Researcher: The starting design is an 88-residue minibinder against electron transfer flavoprotein subunit beta.

Target: MRILVGIKRVVDFAVKIRVKADKTGVELKNVRMSLNPFCEIAVEEALRLREKKVAKEVVVVMVGPEKCKETIRTALAMGADRAIHVKTEMSTDQDLQPLAVAKVLSSMVEKEKPEIVLLGKQAIDSDFSQTGQILAGILGWPQATFASKITVSDDKSRATVSREVDGGGQTLDISLPAVITCDLRLNEPRYATLPNIMKAKRKKIEELSLDELGIDTKPRLNILEVVDPPTRKSGVKVESVSELVDKLRNEASVI

Starting binder: SPLEDYFREFAEYMAEKDPNVDIDEAMRKYEEAAAKGPEELQRYMYNLHEKFMRKVLPEEGVSPEEIEILIGLVISQIRRVAEEEARQ

Modelled complex:
């Protein structure tokens, strides 16, 4: 069994605080980037599944510019086996729309043949929340969201996923392969020690160009302005379904 | 403590790479910095890790760009361990 983990980065403000505490400018070299806390939980869960011998390999995937190598190295230092970096120089690399990210992940699923895709979750309405739903739809896979506990069956054909909601918990039984989005309560991520970091520097990062994947990352549905009563020229609404279809054809010549 | 355990693993790794490293001396300096407060302890840990890594990583053929990445990673891990210990 192979687990694919989608990861994201955030700016690490701890480096700036350390410089102030040292009272020397010499200790600060560059702004550091760290792994998104929700993505750390997804990586940790994959590692625990490998340690339980449910999985044999943990592969992390990240879409973004060269600076994403910092975040990828963090996941490798935690214990991930290898990584795939899908490079892009798009002006909004961290803000790629969920559809585009889901298409990239779908291409990686086709390439790597995982039985589980784990995604971290950001704040309410995070990109990975929508990305996971779109990805599951593209693949025709079952999805579990907000996972606070994951248990894989002995034959590895099914997963039991629990989540905590107001006033109680829910438990789902889903078939594998599946997409699972992780909650903060799922686990406590391990620390990377210097020996682990040194071992991780030898781990492979496969670089792919986003352009070479042949994936259309252009936004498609900028027509989600609802048709208001036809008596208004507000410039924000499409008059009818026929007009909406025509706008899609004119802008979506890439379908 | 989790932070002391984290530092001890580093001190042992230093001694593996440099026979001149005295683990007992490193742990004694850790305790001295800890007695001065968490800011002094973290500064001691940051400086010692960075200094060691800048010494050994070039010898292992690590590029300057990768060295900066790995140092930043270590700093972030030390901070996380320290924050977790403070929540106990």
């Amino acid at each position: 069994m192979r687990i694919l983990v989608g990861i994201k980065r955030v700016v690490d403000f701890a480096v700036k605080i350390r410089v102030k505490a040292d009272k020397t400018g010499v200790e600060l070299k560059n702004v550091r980037m760290s792994l998104n806390p929700f993505c750390e939980i997804a990586v940790e869960e994959a590692l625990r599944l490998r340690e339980k011998k449910v999985a044999k390999e943990v592969v992390v995937v990240m879409v973004g510019p060269e600076k994403c190598k910092e975040t990828i190295r963090t996941a490798l230092a935690m214990g991930a086996d290898r990584a795939i970096h899908v490079k892009t120089e798009m002006s909004t690399d961290q803000d790629l729309q969920p559809l585009a990210v889901a298409k990239v992940l779908s291409s990686m699923v086709e390439k790597e043949k995982p039985e589980i895709v784990l995604l971290g979750k950001q704040a309410i309405d995070s990109d990975f929340s929508q990305t996971g739903q779109i990805l599951a739809g593209i693949l025709g896979w079952p999805q579990a969201t907000f996972a606070s506990k994951i248990t894989v069956s002995d034959d590895k054909s099914r997963a039991t996923v629990s989540r905590e909601v107001d006033g109680g918990g829910q438990t789902l039984d889903i078939s594998l392969p599946a997409v699972i989005t992780c909650d903060l309560r799922l686990n406590e991520p391990r620390y990377a020690t210097l020996p682990n970091i040194m071992k991780a520097k030898r781990k492979k990062i496969e670089e792919l160009s986003l352009d070479e994947l042949g994936i259309d990352t252009k936004p498609r549905l900028n027509i989600l302005e609802v048709v208001d009563p036809p008596t208004r020229k507000s410039g924000v609404k499409v008059e009818s379904v026929s007009e909406l279809v025509d706008k899609l054809r004119n802008e979506a010549s890439v379908i | 403590s989790p932070l002391e355990d984290y530092f001890r693993e580093f001190a042992e790794y230093m001694a593996e790479k440099d026979p001149n490293v005295d683990i007992d001396e490193a742990m004694r300096k850790y305790e001295e910095a800890a007695a001065k407060g968490p800011e002094e302890l973290q500064r001691y840990m940051y400086n010692l890790h960075e200094k060691f890594m800048r010494k050994v990583l070039p010898e292992e053929g690590v590029s300057p760009e990768e060295i900066e990445i790995l140092i930043g990673l270590v700093i972030s891990q030390i901070r996380r361990v320290a924050e977790e210990e403070a929540r106990q």

How does it sit?

Modeller: Binder helices 1 and 3 gather around the target's Leu194 and Met198. Helix 4 lies against the target's Tyr191, Ala192 and Ile197 and forms salt bridges to its Glu40 and Arg73. All structures and binding changes here are computed, with no confirmation by measurement.

Researcher: That design is our first reference. Binder Glu66 pairs with target Arg73, and binder Glu68 grazes target Arg32. How does a variant with Glu66Lys and Glu68Ile fare?

Modeller: It is predicted to fare far worse, with no reliable placement on the target. Lysine may repel target Arg73, though the two edits' effects cannot be separated.

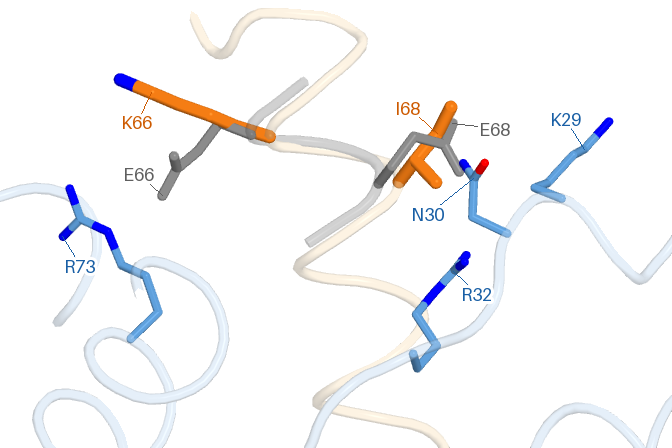
Glu66Lys and Glu68Ile are overlaid on the earlier pose near target Arg32 and Arg73, with old side chains gray, new ones orange and target residues blue. The close-ups each come from a single predicted structure, whose polar contacts are dashed; only those that persist from model to model count as bonds in the text.

Researcher: Binder Ile75 has no steady target contact. How does Ile75Tyr affect recognition?

Modeller: Predicted recognition looks essentially the same. The pose shifts and the tyrosine meets target Val31, apparently adding little.

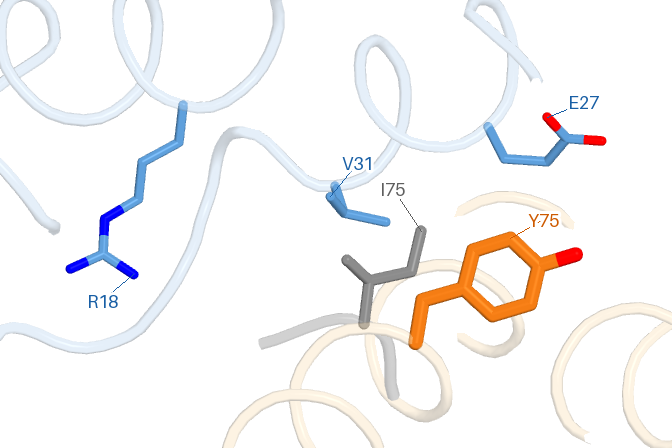
Ile75Tyr is shown with target Arg18, Glu27 and Val31.

Researcher: Binder Glu9 hydrogen-bonds to target Thr193 and touches target Pro195. Would Glu9Ala improve our hit?

Modeller: No, the prediction is a lateral change. Alanine keeps only a contact with Thr193, so the hydrogen bond seems dispensable.

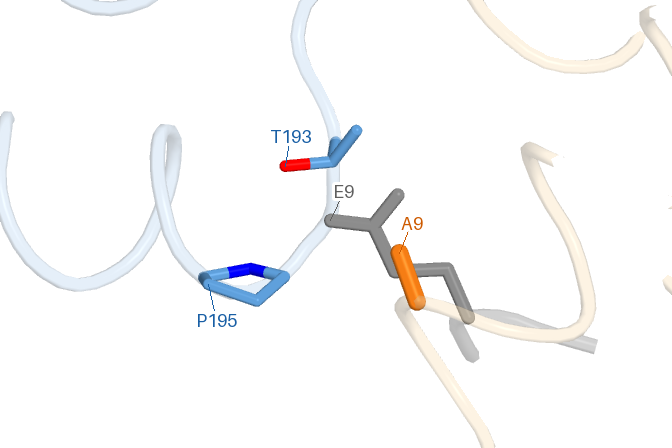
Glu9Ala is shown with target Thr193 and Pro195.

Researcher: Binder Glu50, in helix 3, makes no lasting target contact. Does Glu50Asp diminish binding?

Modeller: No, predicted binding is undiminished. The pose moves, but the shorter acid also stays off the target.

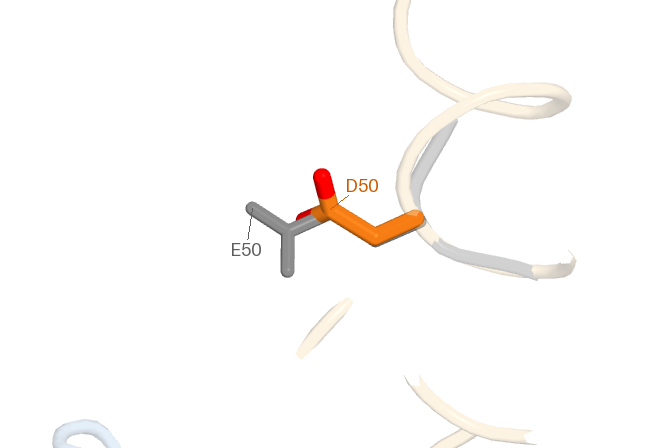
Glu50Asp is shown with the old binder overlaid on the new pose and no target residue nearby.

Researcher: Binder Tyr6 lies along the target loop from Tyr191 to Thr193, hydrogen-bonding to the Ala192 backbone. Which way does Tyr6Trp shift affinity?

Modeller: Downward, in the prediction. Tryptophan keeps the hydrogen bond and Thr193 contact but stops packing against Tyr191 and Ala192, while binder Leu70 leaves target Ile197. The larger ring probably fits this loop less well.

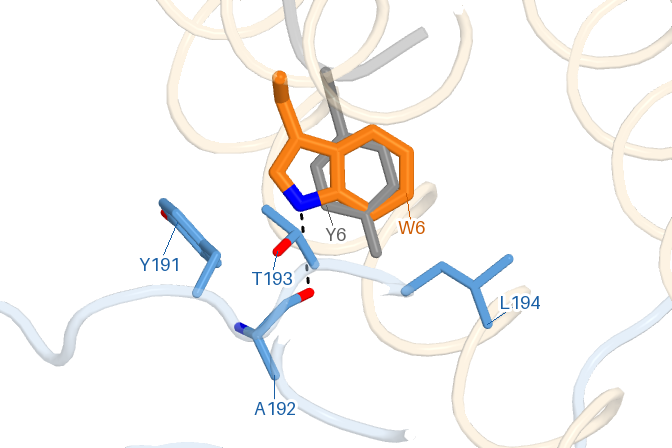
Tyr6Trp is shown with target Tyr191, Ala192 and Thr193.

Researcher: Back at binder Glu66, the partner of target Arg73, how does Glu66Trp fare?

Modeller: It is predicted to fare worse. In a shifted pose, tryptophan rests against target Lys69 and Arg73 without a salt bridge. An acid probably suits these positive neighbours better.

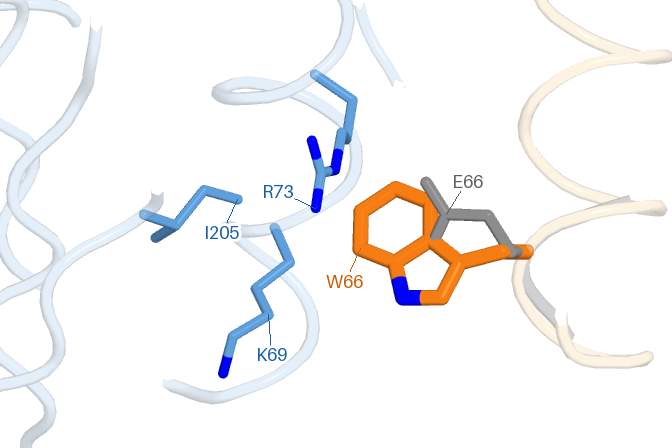
Glu66Trp is shown with target Lys69 and Arg73.

Researcher: Binder Tyr13 covers target Leu194, Pro195 and Met198, while binder Tyr46 has no stable target contact. What do Tyr13Phe and Tyr46Phe together do to recognition?

Modeller: Modelled recognition is about the same. Despite a pose shift, binder Phe13 covers the same residues, suggesting that the ring matters more than the hydroxyl.

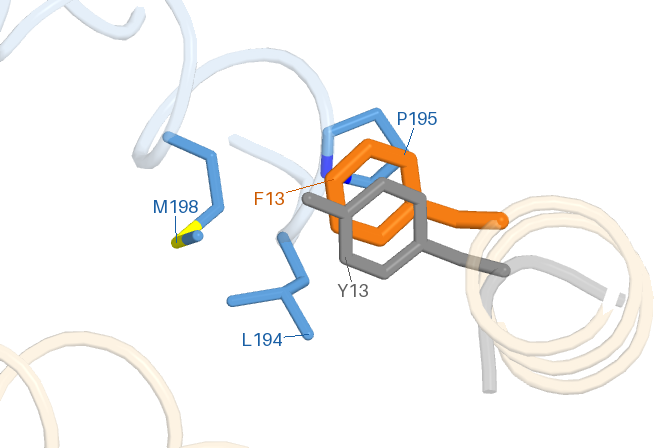
Tyr13Phe is shown with target Leu194, Pro195 and Met198.

Researcher: Binder Asn47 lacks a steady partner on the target. Would Asn47Thr improve on the reference?

Modeller: No, it is computed to be a sideways move. The pose shifts, and threonine only brushes target Thr24 and Val26.

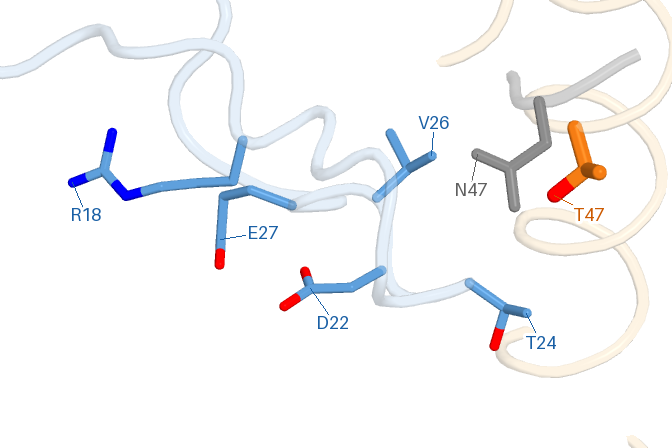
Asn47Thr is shown with target Thr24 and Val26.

Researcher: Binder Val62, in a loop, touches target Lys201. Binder Arg80 pairs with target Glu40 and rests on target Tyr191. Is binding diminished with Val62Asn and Arg80Lys?

Modeller: No, predicted binding is enhanced, and this variant becomes the reference. The asparagine hydrogen-bonds to Lys201, and the lysine keeps both of arginine's partners. The pose shifts, costing binder Glu66 its salt bridge and binder Leu70 its contact with target Ile197. The new hydrogen bond may help, but neither edit can be credited alone.

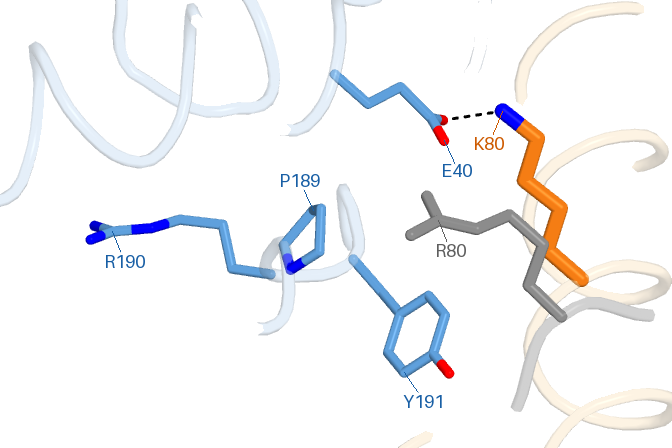
Arg80Lys is shown with target Glu40 and Tyr191.

Researcher: Binder Gln77 sits against target Ala192 and hydrogen-bonds to its backbone. Which way does Gln77Lys move affinity?

Modeller: Predicted affinity drops steeply, and no dependable pose emerges. A neutral amide can both donate and accept hydrogen bonds, whereas lysine only donates and may bring a charge this site cannot accommodate.

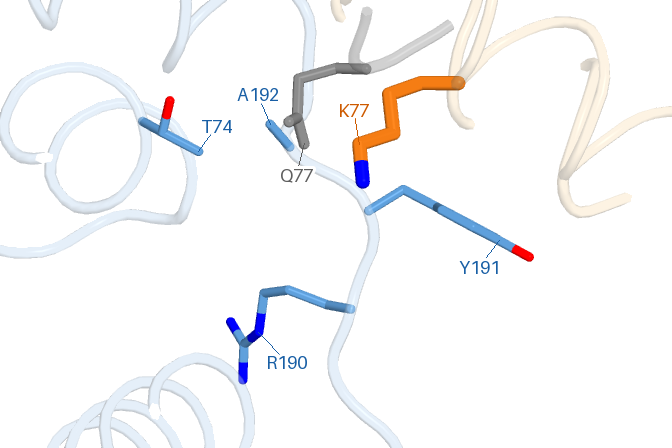
Gln77Lys is shown with target Thr74, Tyr191 and Ala192.

Researcher: Binder Leu73 now lies against target Arg73 and Ile197. How does Leu73Asn fare?

Modeller: Worse, by prediction. Asparagine trades those contacts for a hydrogen bond to target Thr74, which probably fails to repay the lost nonpolar packing.

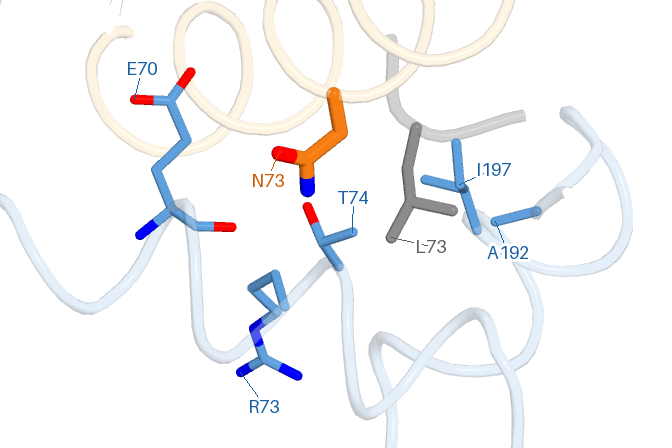
Leu73Asn is shown with target Arg73, Thr74 and Ile197.

Researcher: At that same leucine, how does Leu73Ile affect recognition?

Modeller: Predicted recognition improves, making this the reference. Isoleucine retains target Arg73 and Ile197 and adds target Glu70. It is similarly hydrophobic, but branching nearer the backbone seems to fit better.

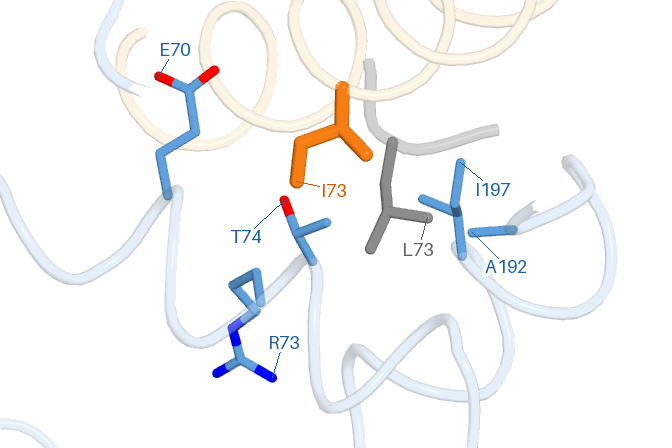
Leu73Ile is shown with target Glu70, Arg73 and Ile197.

Researcher: Binder Val74 also contacts target Ile197. Would swapping to Val74Ala improve our hit?

Modeller: Yes, it is a predicted improvement and is carried forward. Alanine hardly reaches Ile197, but binder Glu9, Ile73 and Arg79 pick up contacts with target Pro195, Thr74 and Arg32, respectively. Less bulk may let the surrounding interface settle closer.

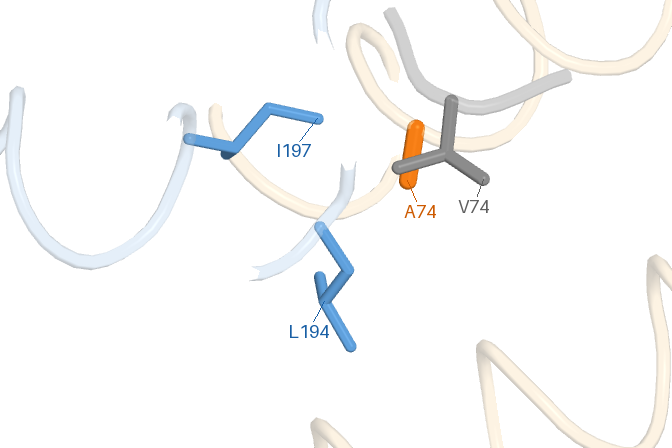
Val74Ala is shown with target Leu194 and Ile197.

Researcher: In this reference, binder Glu9 hydrogen-bonds to target Thr193 and touches target Pro195. Does Glu9Tyr diminish binding?

Modeller: No, computed binding is about level. Like alanine earlier, tyrosine simply touches Thr193, suggesting a tolerant position.

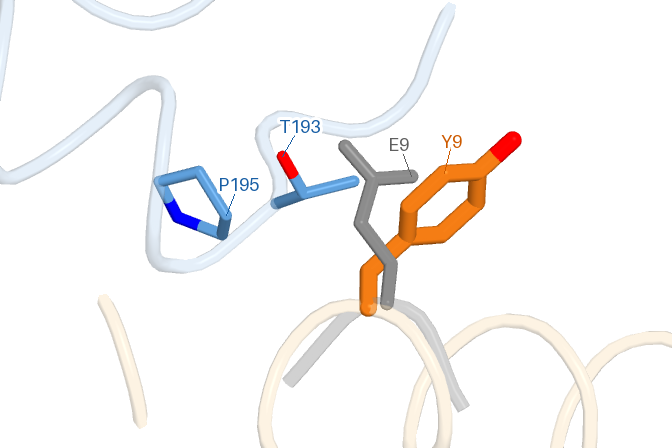
Glu9Tyr is shown with target Thr193 and Pro195.

Researcher: Take that glutamate together with binder Tyr13, over target Leu194, Pro195 and Met198. Where do Glu9Asp and Tyr13Trp send affinity?

Modeller: Affinity is expected to fall. Neither new residue reaches Pro195, and the hydrogen bond to target Thr193 goes. In the shifted pose, binder Phe52 and Leu57 lose their contacts, although binder Leu70 gains target Met198 and binder Arg79 pairs with target Asp12. Tryptophan's bulk might displace helix 3, but the edits are not separated.

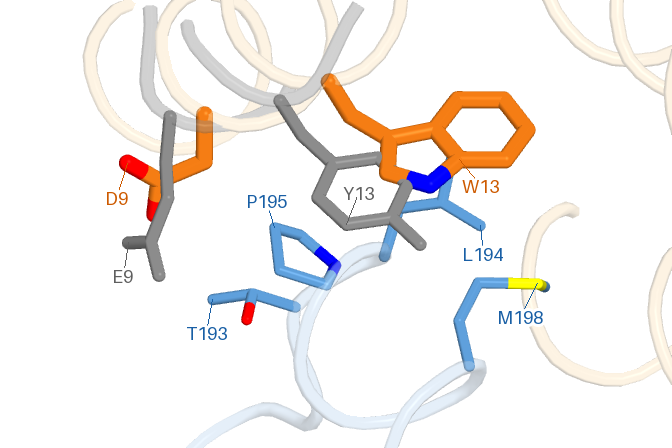
Glu9Asp and Tyr13Trp are shown with target Thr193, Leu194, Pro195 and Met198.

Researcher: Binder Phe10 rests on target Leu194, and binder Ile75 has no steady partner. How does Phe10Ala with Ile75Tyr fare?

Modeller: It is modelled to fare worse. The pose shifts, with alanine still touching Leu194, binder Met14 joining it, and tyrosine meeting target Glu27. Binder Glu9 loses its hydrogen bond and its contact with target Pro195, and binder Leu57 leaves target Lys201. Since Ile75Tyr was neutral earlier, the missing phenyl ring is the likelier cause, though that comparison used a different reference.

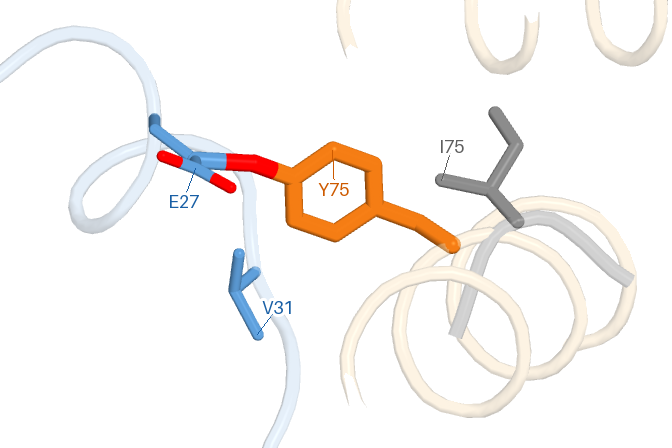
Ile75Tyr is shown with target Glu27 and Val31.

Researcher: Binder Phe52 meets target Leu194 from helix 3. What does Phe52Leu do to recognition?

Modeller: Predicted recognition suffers. The new leucine makes no lasting target contact. Binder Met14 again reaches Leu194, and binder Glu9 and Leu57 suffer the same losses as in the previous variant. Leucine is probably too short to replace the ring.

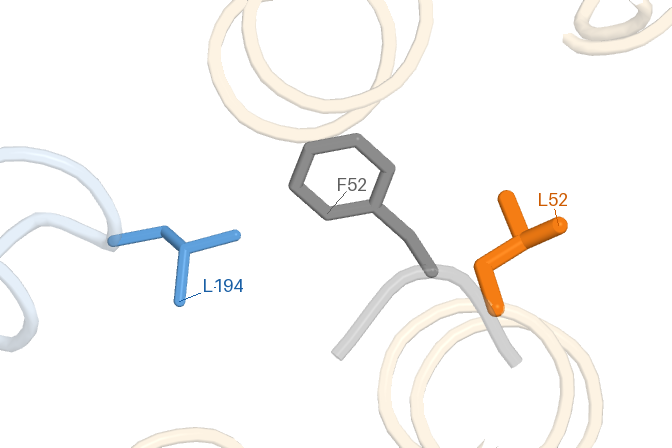
Phe52Leu is shown with target Leu194.

Researcher: Which design ranks best overall?

Modeller: The one carrying Val62Asn, Leu73Ile, Val74Ala and Arg80Lys. It is predicted to bind far better than the start, with a confidently modelled interface.

Its sequence: SPLEDYFREFAEYMAEKDPNVDIDEAMRKYEEAAAKGPEELQRYMYNLHEKFMRKVLPEEGNSPEEIEILIGIAISQIRKVAEEEARQ

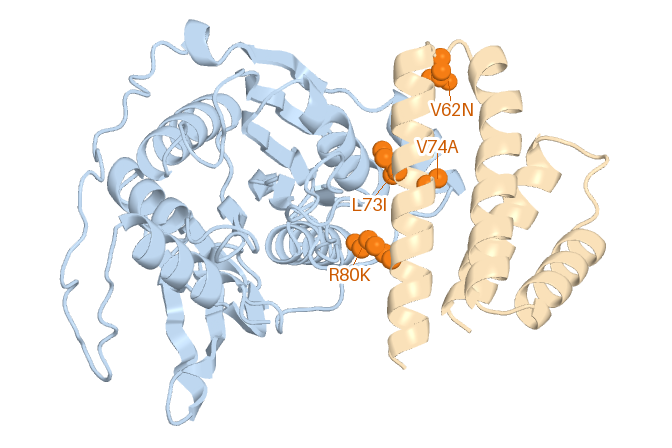
The final complex shows the target in pale blue and the binder in pale orange, with side chains that differ from the start as orange spheres.

Researcher: What does this target want from a binder?

Modeller: The predictions favor a hydrophobic cluster around target Leu194, including binder Phe10, Phe52 and either tyrosine or phenylalanine at 13. They favor Tyr6 and Gln77 on the binder as hydrogen-bond partners for the backbone of target Ala192. Near target Ile197, shape counts: isoleucine suits binder position 73, beside a small alanine at 74. Binder Asn62 and Lys80 are favored as a pair, facing target Lys201 and Glu40.

Binder positions 9, 46, 47, 50 and 75 tolerate some change without predicted gain. The predictions argue against tryptophan at 6 or 66, asparagine at 73, leucine at 52 and especially lysine at 77. Lysine at 66, tryptophan at 13 and alanine at 10 also look unfavorable, though each is seen only alongside another edit.